Antibody variants against a Micromonospora DUF2795 protein

The starting design is an antibody Fv modeled against a DUF2795 domain-containing protein from Micromonospora. All structures and binding effects here are computed estimates, untested by experiment.

Target: MATLVRQATPTSAHPPPTRAEKTLMTVTRTELAVHVEAAFTTGPATRDRILAHAAGSHARPEIIAVLQALPDKPYPTIRNLWYELGHVPIGS

Starting design: VH: EVKLEESGGGLVQPGGSMKLSCATSGFTFNEYALDWVRQSPEKGLEWVAEIQLGFPSTATYYAESVKGRFTISRDDSKRRVYLQMNTLRAEDTGIYYCTGEIIGDIIEDYWGQGTLVTVSA VL: DVVMTQTPLSLPVSLGNQASISCRSSQSLLTSSGQYVLHWYLQKPGQSPKLLIYKASNRYSGVPDRFSGSGSGTDFTLKISRVEAEDLGVYFCSQDFDLPITFGSGTKLEIK

Backbone model:
């Protein structure tokens, strides 16, 4: 099994996605939550604080773009985030 | 197909403790928010606690009336959510429901059957 | 906390007639996308609450079209166009826009 680094050879049964394939991957709520849930541990989060957490955890550009499109208002909990992102699939 | 089943209710003295359990099946556990909601004749339906089931976070939220006394937790391997209730009061008496929901353009919403908690001397 | 005020508390109705239940929120439930985060539940005797209407006007899966929800601002209405015996029970409005999640006190729909 190849190590899951950003650079992998295409010769294994499980090749990592190319840069283009990663760009085409759909943004999901599971991936978003990984990057932004920590913004809510101290209470409500602004869009800027949500973005700062995502940037600090090295979220890919597609995640950042979704978060940048959020209304610029406070989000009391991650539940409020999902009401704005109802079109984003849950994922796995 | 989605199923929530509460257990662990019963009779307990004031000041005592009780742990409720919610077994979940038929959905991806870590994609739902899961809440405890209780019902009594005096107060009607009252939200108690919520745990976000998104990986890897365990963000939790509590009603002011239970903060510091109740703890919501999860066991992912067993697909269960728990409500540890300490320092119980008569006002905590009611039917406790486990609820699961996904918020989106279409809402998914599921309730268990409830488990009765009676706090009485 | 968002206070949900339901009226009436008891609603006697003859079968086949229309029923109308009101819910008022103490603050706006409007999202920036223009949706109202106001839901209606029915609790039949011996059962847990079941979702009927979500986001003010959307019928949940399997809910008959005789149920309709409407409203704007802070005033919301559930209507049942032709009440059937299976519609009897207690109706609750709720909001989960902000924590704590809050519910109305309920409206008992019963036979006149």
């Amino acid at each position: 099994m190849a190590t899951l680094v950003r650079q992998a050879t295409p010769t294994s049964a499980h090749p990592p996605p190319t840069r283009a394939e990663k760009t085409l991957m759909t943004v999901t709520r599971t991936e978003l939550a990984v990057h932004v849930e920590a913004a809510f541990t101290t209470g409500p989060a602004t869009r800027d604080r949500i973005l700062a957490h995502a940037a600090g955890s090295h979220a890919r550009p597609e995640i950042i773009a979704v978060l940048q499109a959020l209304p610029d208002k406070p989000y009391p909990t991650i539940r409020n985030l999902w009401y704005e992102l109802g079109h984003v699939p849950i994922g796995s | 197909e989605v199923k929530l089943e509460e257990s662990g209710g019963g009779l307990v003295q004031p000041g005592g403790s009780m742990k409720l359990s919610c077994a979940t099946s038929g959905f991806t556990f870590n994609e739902y928010a899961l809440d405890w909601v209780r019902q009594s004749p005096e107060k009607g339906l009252e939200w108690v606690a919520e745990i976000q089931l998104g990986f890897p976070s365990t963000a939790t939220y509590y009603a002011e009336s239970v903060k510091g006394r109740f703890t919501i937790s999860r066991d992912d391997s067993k697909r269960r959510v728990y409500l540890q209730m300490n320092t119980l009061r008569a006002e905590d008496t009611g039917i406790y429901y486990c609820t699961g929901e996904i918020i989106g353009d279409i809402i998914e919403d599921y309730w268990g059957q409830g488990t009765l908690v009676t706090v009485s001397a | 906390d968002v206070v949900m005020t339901q009226t009436p508390l008891s609603l006697p109705v003859s079968l086949g007639n229309q029923a109308s239940i009101s819910c008022r929120s103490s603050q706006s439930l409007l999202t920036s996308s223009g949706q109202y985060v106001l839901h209606w539940y029915l609790q039949k005797p011996g059962q847990s609450p079941k979702l009927l209407i979500y986001k003010a006007s959307n019928r949940y899966s399997g809910v008959p079209d005789r149920f309709s929800g409407s409203g704007s601002g802070t005033d919301f209405t559930l209507k049942i166009s032709r009440v059937e015996a299976e519609d009897l029970g207690v109706y609750f409005c709720s909001q989960d826009f902000d924590l704590p999640i809050t519910f109305g006190s309920g409206t008992k729909l019963e036979i006149k």

Numbering runs sequentially along each chain, and binder residues are marked heavy-chain or light-chain.

The Fv sits over the target helix bearing Arg79 and Tyr83. Arg79 forms salt bridges with heavy-chain Asp35, Glu50 and Glu101 and light-chain Asp96, while light-chain Val37, His39, Lys55 and Asp96 surround Tyr83. The heavy-chain CDR-H2 loop reaches Val34 and Glu37 on another helix, and CDR-H3 spans Arg29, Trp82 and Ile90.

Q: Does heavy-chain p.Ile102Asp + light-chain p.Val37Met bind more tightly or more loosely than the start?

A: More loosely, by prediction. Heavy-chain Ile102 originally rests on the target's Ile90, and light-chain Val37 on Tyr83. The variant cannot be placed reliably, though a charge beside greasy Ile90 is a plausible liability.

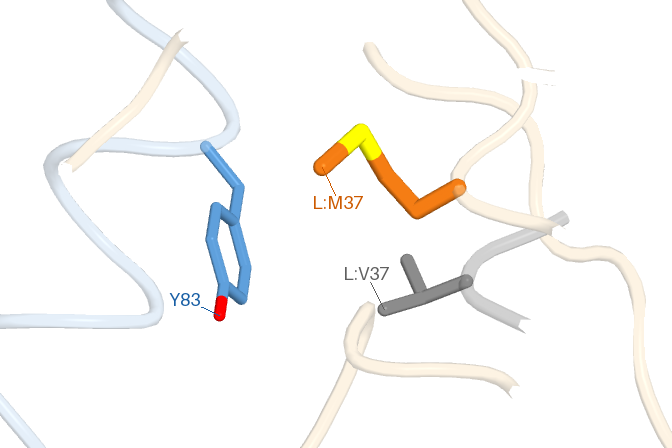
Light-chain p.Val37Met beside Tyr83, with the old side chain gray, the new one orange and target residues blue. These views use one predicted model apiece and draw its polar contacts as dashes; the text follows the consensus of the predictions, so the two can differ.

Q: Does heavy-chain p.Gly54Arg + p.Phe55Tyr + light-chain p.Leu99Pro strengthen binding?

A: No, predicted binding weakens. Before the swaps, heavy-chain Gly54 and Phe55 skim the Glu37 helix, and light-chain Leu99 leans on Thr77. No dependable pose emerges, but replacing glycine and adding proline could both strain loops.

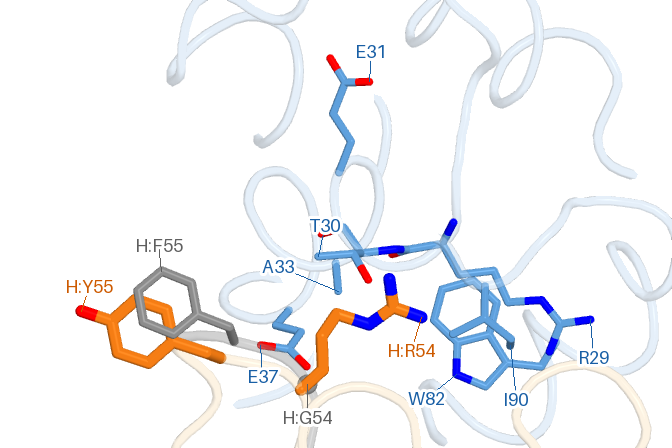
Heavy-chain p.Gly54Arg + p.Phe55Tyr, overlaid on the earlier pose near Thr30, Ala33 and Glu37.

Q: What happens with heavy-chain p.Pro56Ile + p.Glu101Asp?

A: Predicted binding improves, and both swaps carry forward. Heavy-chain Ile56 keeps proline's contact with Val34 and adds a backbone hydrogen bond to Glu37, perhaps because isoleucine has the amide hydrogen that proline lacks. The shorter heavy-chain Asp101 still pairs with Arg79, and heavy-chain Leu53 now meets Trp82.

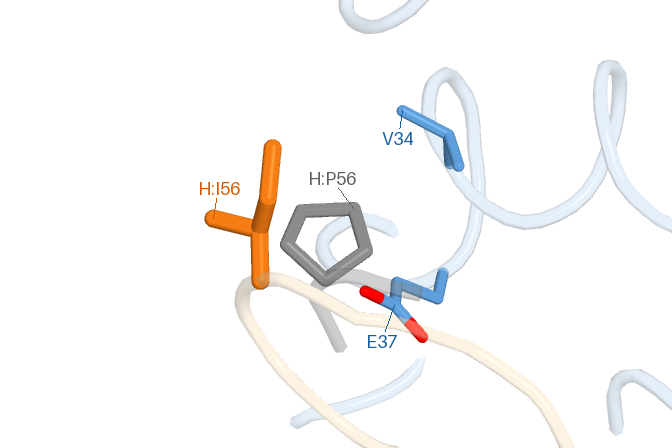
Heavy-chain p.Pro56Ile near Val34 and Glu37, with the old binder overlaid on the new pose.

Q: Does heavy-chain p.Ile103Met + p.Ile106Phe + light-chain p.Ser33Ile reduce the hold?

A: No, the modeled hold is firmer, making this the best design so far. Heavy-chain Met103 keeps the backbone hydrogen bond to Arg29 and the Trp82 contact, trading Arg79 and Tyr83 for packing against Arg29 and Thr30. Heavy-chain Phe106 newly reaches Tyr83, light-chain Ile33 covers Gly86 and His87, and heavy-chain Asp105 gains a salt bridge to Arg29. Broader nonpolar contact may help, but no swap can be credited alone.

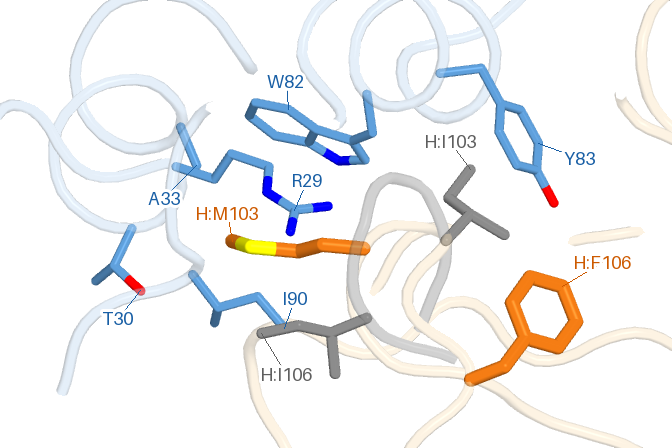
Heavy-chain p.Ile103Met + p.Ile106Phe near Arg29, Trp82 and Tyr83, with the old binder overlaid on the new pose.

Q: Is binding tighter or looser with heavy-chain p.Ile102Pro + light-chain p.Ile33Val?

A: Much looser in the model. Proline gives up the faint contact heavy-chain Ile102 has with Ile90, and the shorter light-chain Val33 only brushes Gly86 and His87. Light-chain His39 also loses its hydrogen bond to Tyr83. Proline may be distorting CDR-H3.

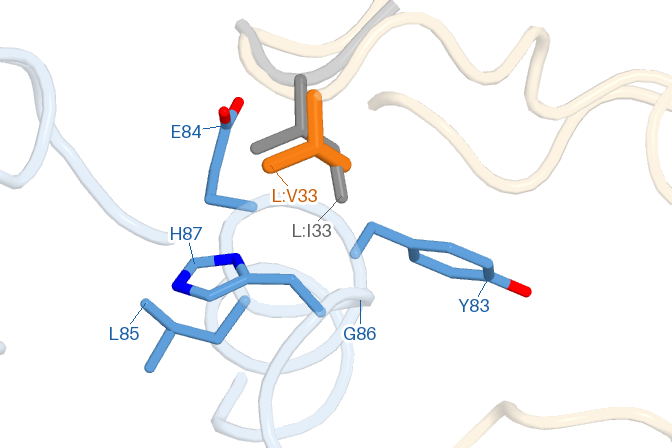
Light-chain p.Ile33Val beside the target stretch from Tyr83 to His87.

Q: Does heavy-chain p.Phe55Lys + p.Ser57His + p.Met103Gln strengthen binding?

A: No, computed binding is far weaker. Heavy-chain Phe55 lies across Thr30, Ala33 and Val34 in the best design so far, and lysine keeps only its backbone bond to Glu37. Heavy-chain His57 adds Ala38, but polar Gln103 in that chain leaves Arg29, Thr30 and Trp82, and heavy-chain Asp101 parts from Arg79. Lost nonpolar packing probably contributes.

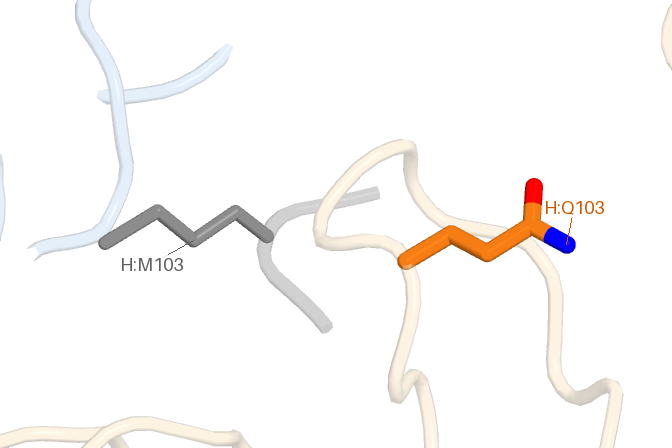
Heavy-chain p.Met103Gln, with the old binder overlaid on the new pose and no target residue near enough to draw.

Q: What does heavy-chain p.Phe55His + p.Met103Trp do?

A: Predicted binding deteriorates sharply. Both original side chains lie against the Thr30 helix, and the variant's placement is uncertain. Histidine may be too polar, or tryptophan too bulky for the space methionine fills between Arg29 and Trp82.

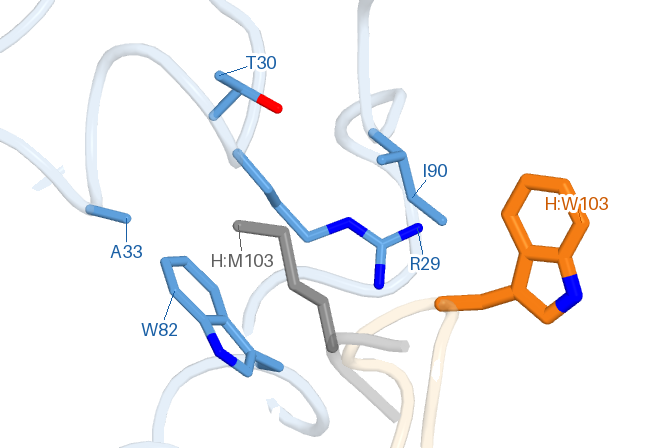
Heavy-chain p.Met103Trp, overlaid on the earlier pose near Arg29, Thr30 and Trp82.

Q: Does light-chain p.Thr31Ala + p.Asp96Gly + p.Leu99Ile loosen the hold?

A: Yes, the modeled hold is greatly reduced. Light-chain Ala31 still touches Tyr83, while light-chain Ile99 keeps Thr77 but loses Pro76. Glycine surrenders light-chain Asp96's salt bridge to Arg79, hydrogen bond to Tyr83 and close packing with both, possibly leaving a gap.

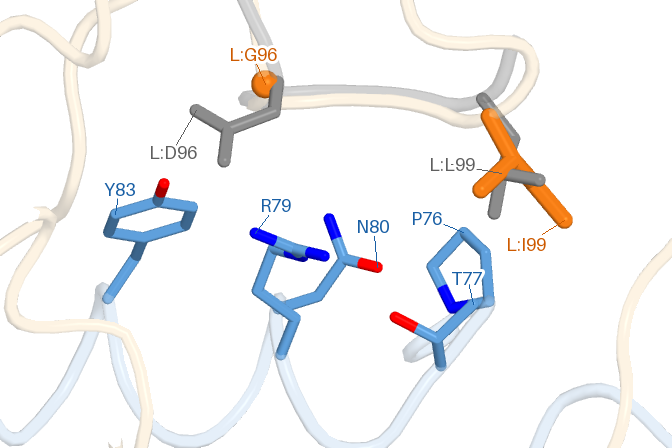
Light-chain p.Asp96Gly + p.Leu99Ile near Pro76, Thr77, Arg79 and Tyr83.

Q: Does heavy-chain p.Asp101Phe + p.Gly104Asn + light-chain p.Val37Met bind more tightly or more loosely?

A: Far more loosely, by prediction. Heavy-chain Phe101 lies against Arg79 but cannot supply the former salt bridge. Heavy-chain Asn104 moves closer to Tyr83 and light-chain Met37 stays on it, while the light chain loses Pro71 and His87. The new contacts apparently do not compensate.

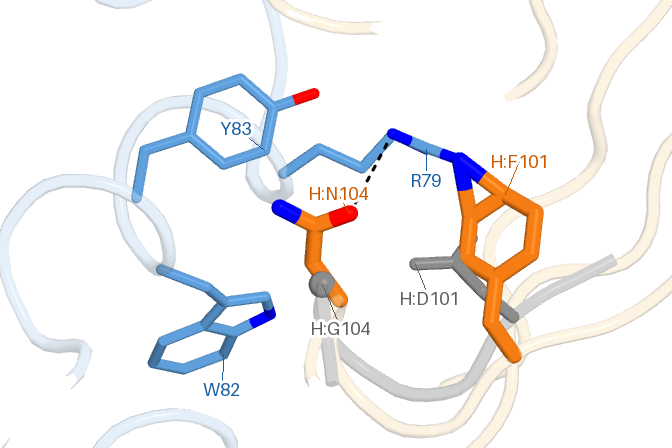
Heavy-chain p.Asp101Phe + p.Gly104Asn near Arg79, Trp82 and Tyr83.

Q: Does heavy-chain p.Phe55Leu + light-chain p.Ser32Leu strengthen binding?

A: No, expected binding is much weaker, and the pose is unresolved. Leucine lacks both the hydroxyl with which light-chain Ser32 hydrogen-bonds to Glu84 and the flat ring that heavy-chain Phe55 lays over Thr30 and Val34. Either loss could matter.

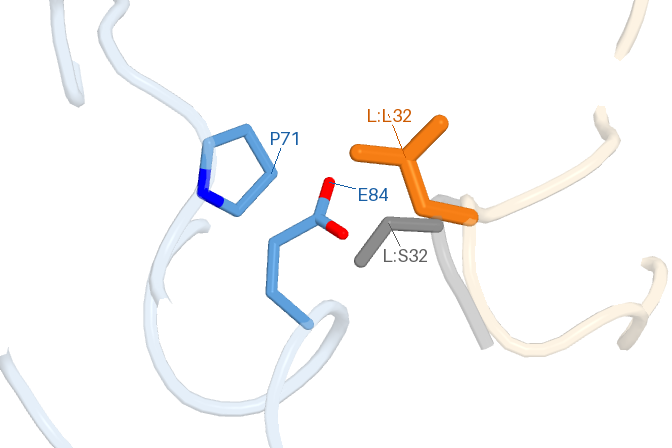
Light-chain p.Ser32Leu beside Pro71 and Glu84.

Q: What happens with heavy-chain p.Phe55Ser + light-chain p.Ser32Arg + p.Asp96Gly?

A: Computed binding falls steeply. The swaps remove the ring on the Thr30 helix, the hydroxyl at Glu84 and the side chain against Arg79 and Tyr83. Arginine could in principle pair with Glu84, but no trustworthy pose shows it doing so.

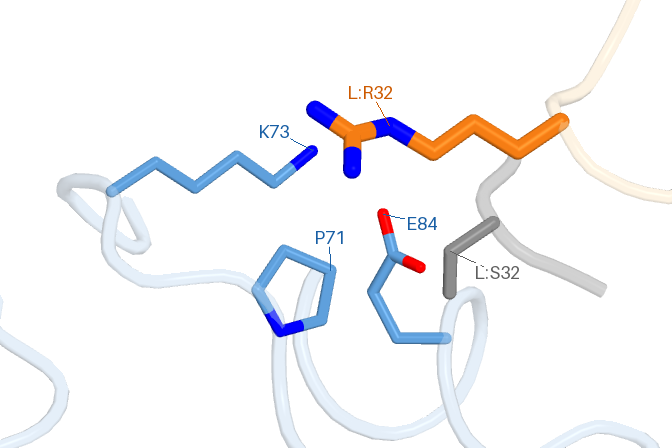
Light-chain p.Ser32Arg near Pro71, Lys73 and Glu84.

Q: Does heavy-chain p.Asp35Glu + p.Asp101Ile + light-chain p.Asp98Glu reduce the hold?

A: Yes, greatly, in the model. Heavy-chain Glu35 preserves its salt bridge to Arg79, and light-chain Glu98 stays peripheral near Asn80. Heavy-chain Ile101 abandons Arg79, heavy-chain Met103 slips from Arg29 and Trp82 toward Tyr83, and heavy-chain Asp105 loses its Arg29 salt bridge. The missing acid may have been anchoring CDR-H3.

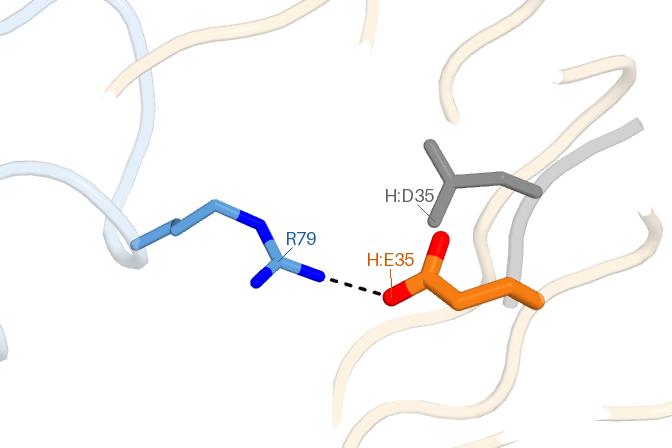
Heavy-chain p.Asp35Glu beside Arg79.

Q: Is binding tighter or looser with light-chain p.Asp96Val + p.Asp98Leu?

A: Much tighter, by prediction, and both swaps join the best design so far. Light-chain Val96 gives up the salt bridge but stays against Arg79 and hydrogen-bonds to Tyr83 through its backbone. Light-chain Leu98, like the aspartate before it, only grazes Pro76 and Asn80. Tyr83 loses heavy-chain Phe106 and its bond to light-chain His39, so the contacts do not explain the gain. Perhaps heavy-chain acids already satisfy Arg79, and valine fills space that glycine leaves empty without burying another charge.

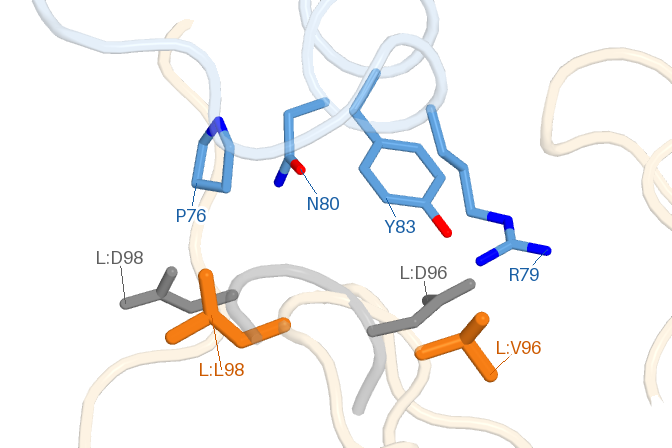
Light-chain p.Asp96Val + p.Asp98Leu near Pro76, Arg79, Asn80 and Tyr83.

Q: Does heavy-chain p.Gln52Glu + p.Phe55Lys strengthen binding?

A: No, predicted binding is far weaker, with no convincing pose. Heavy-chain Gln52 rests on Ile78, and heavy-chain Phe55 on Thr30 and Val34. Both swaps put charge beside uncharged surface, which may be costly.

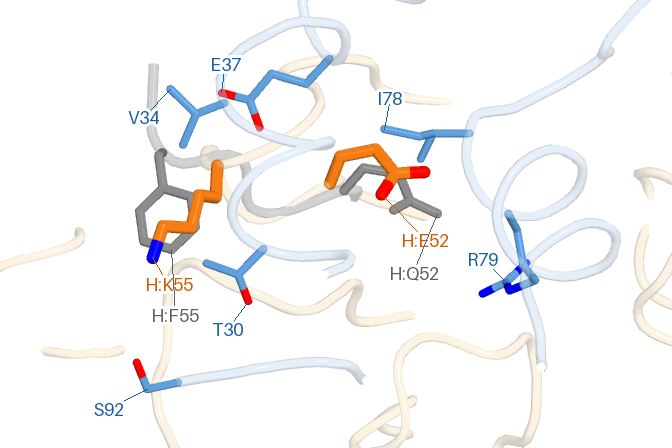
Heavy-chain p.Gln52Glu + p.Phe55Lys, overlaid on the earlier pose near Val34, Glu37 and Ile78.

Q: What does heavy-chain p.Phe55Lys + p.Asp101Phe + light-chain p.Leu99Lys do?

A: Modeled binding deteriorates severely. The swaps replace the ring on Val34, an acid paired with Arg79 and the leucine on Thr77. The variant's position is too uncertain to apportion the loss.

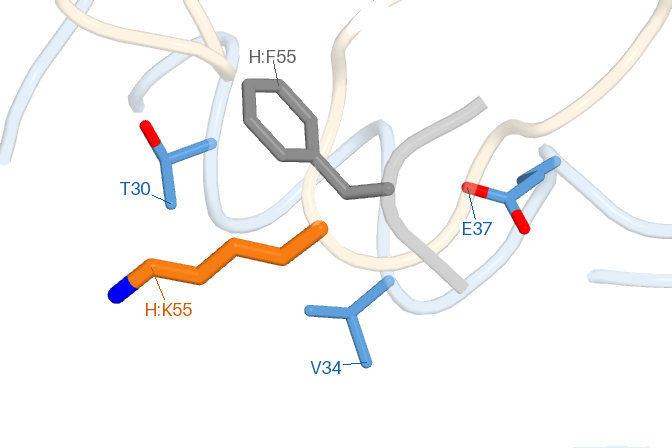
Heavy-chain p.Phe55Lys near Thr30, Val34 and Glu37.

Q: Does heavy-chain p.Phe55Lys + p.Asp105Ile loosen the hold?

A: Yes, the predicted hold is much reduced. Heavy-chain Lys55 keeps the backbone bond to Glu37 but loses Thr30 and Val34, and forms no salt bridge. Heavy-chain Ile105 touches Arg29 and Ile90 but forfeits the charge pairing with Arg29, and light-chain Val96 comes off Arg79. Each swap seems to discard chemistry suited to its site.

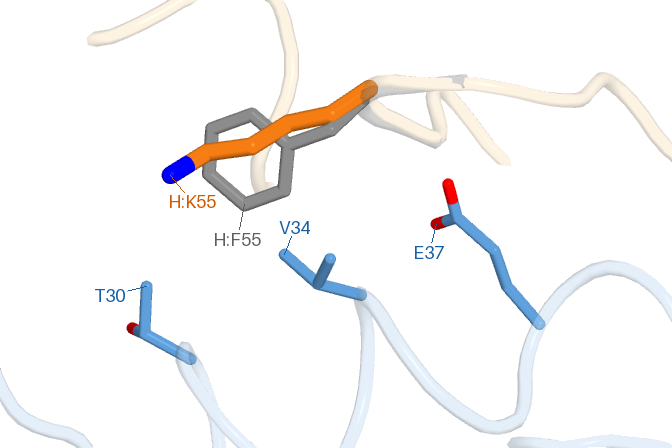
Heavy-chain p.Phe55Lys beside Thr30, Val34 and Glu37.

The best design overall carries heavy-chain p.Pro56Ile + p.Glu101Asp + p.Ile103Met + p.Ile106Phe and light-chain p.Ser33Ile + p.Asp96Val + p.Asp98Leu. It is predicted to bind far better than the start, with a confidently modeled interface.

Final design: VH: EVKLEESGGGLVQPGGSMKLSCATSGFTFNEYALDWVRQSPEKGLEWVAEIQLGFISTATYYAESVKGRFTISRDDSKRRVYLQMNTLRAEDTGIYYCTGDIMGDFIEDYWGQGTLVTVSA VL: DVVMTQTPLSLPVSLGNQASISCRSSQSLLTSIGQYVLHWYLQKPGQSPKLLIYKASNRYSGVPDRFSGSGSGTDFTLKISRVEAEDLGVYFCSQVFLLPITFGSGTKLEIK

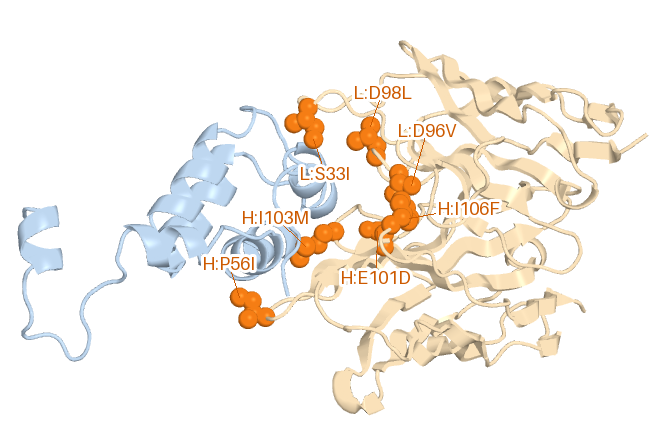
The final complex, with the target pale blue, the binder pale orange and side chains changed from the start as orange spheres.

Because swaps always come in groups, preferences at single positions are inferences. The predictions favor acids at heavy-chain 35, 50 and 101 around the target's Arg79, and at heavy-chain 105 for Arg29. They favor nonpolar side chains at light-chain 96 and 98, even at the cost of a salt bridge, with light-chain Thr31, Val37 and Phe97 against Tyr83.

Along the other helix, they favor heavy-chain Phe55 over Thr30 and Val34, backbone hydrogen bonds from heavy-chain 55 to 57 to Glu37, and flexible heavy-chain Met103 between Arg29 and Trp82. At the edges, they retain light-chain Ser32 for Glu84, light-chain Leu99 for Thr77 and heavy-chain Ile102 for Ile90.

The changes to avoid, on these predictions, are replacing heavy-chain Phe55, removing the acid at heavy-chain 101, putting glutamine or tryptophan at heavy-chain 103, enlarging light-chain Ser32 and shrinking light-chain 96 to glycine.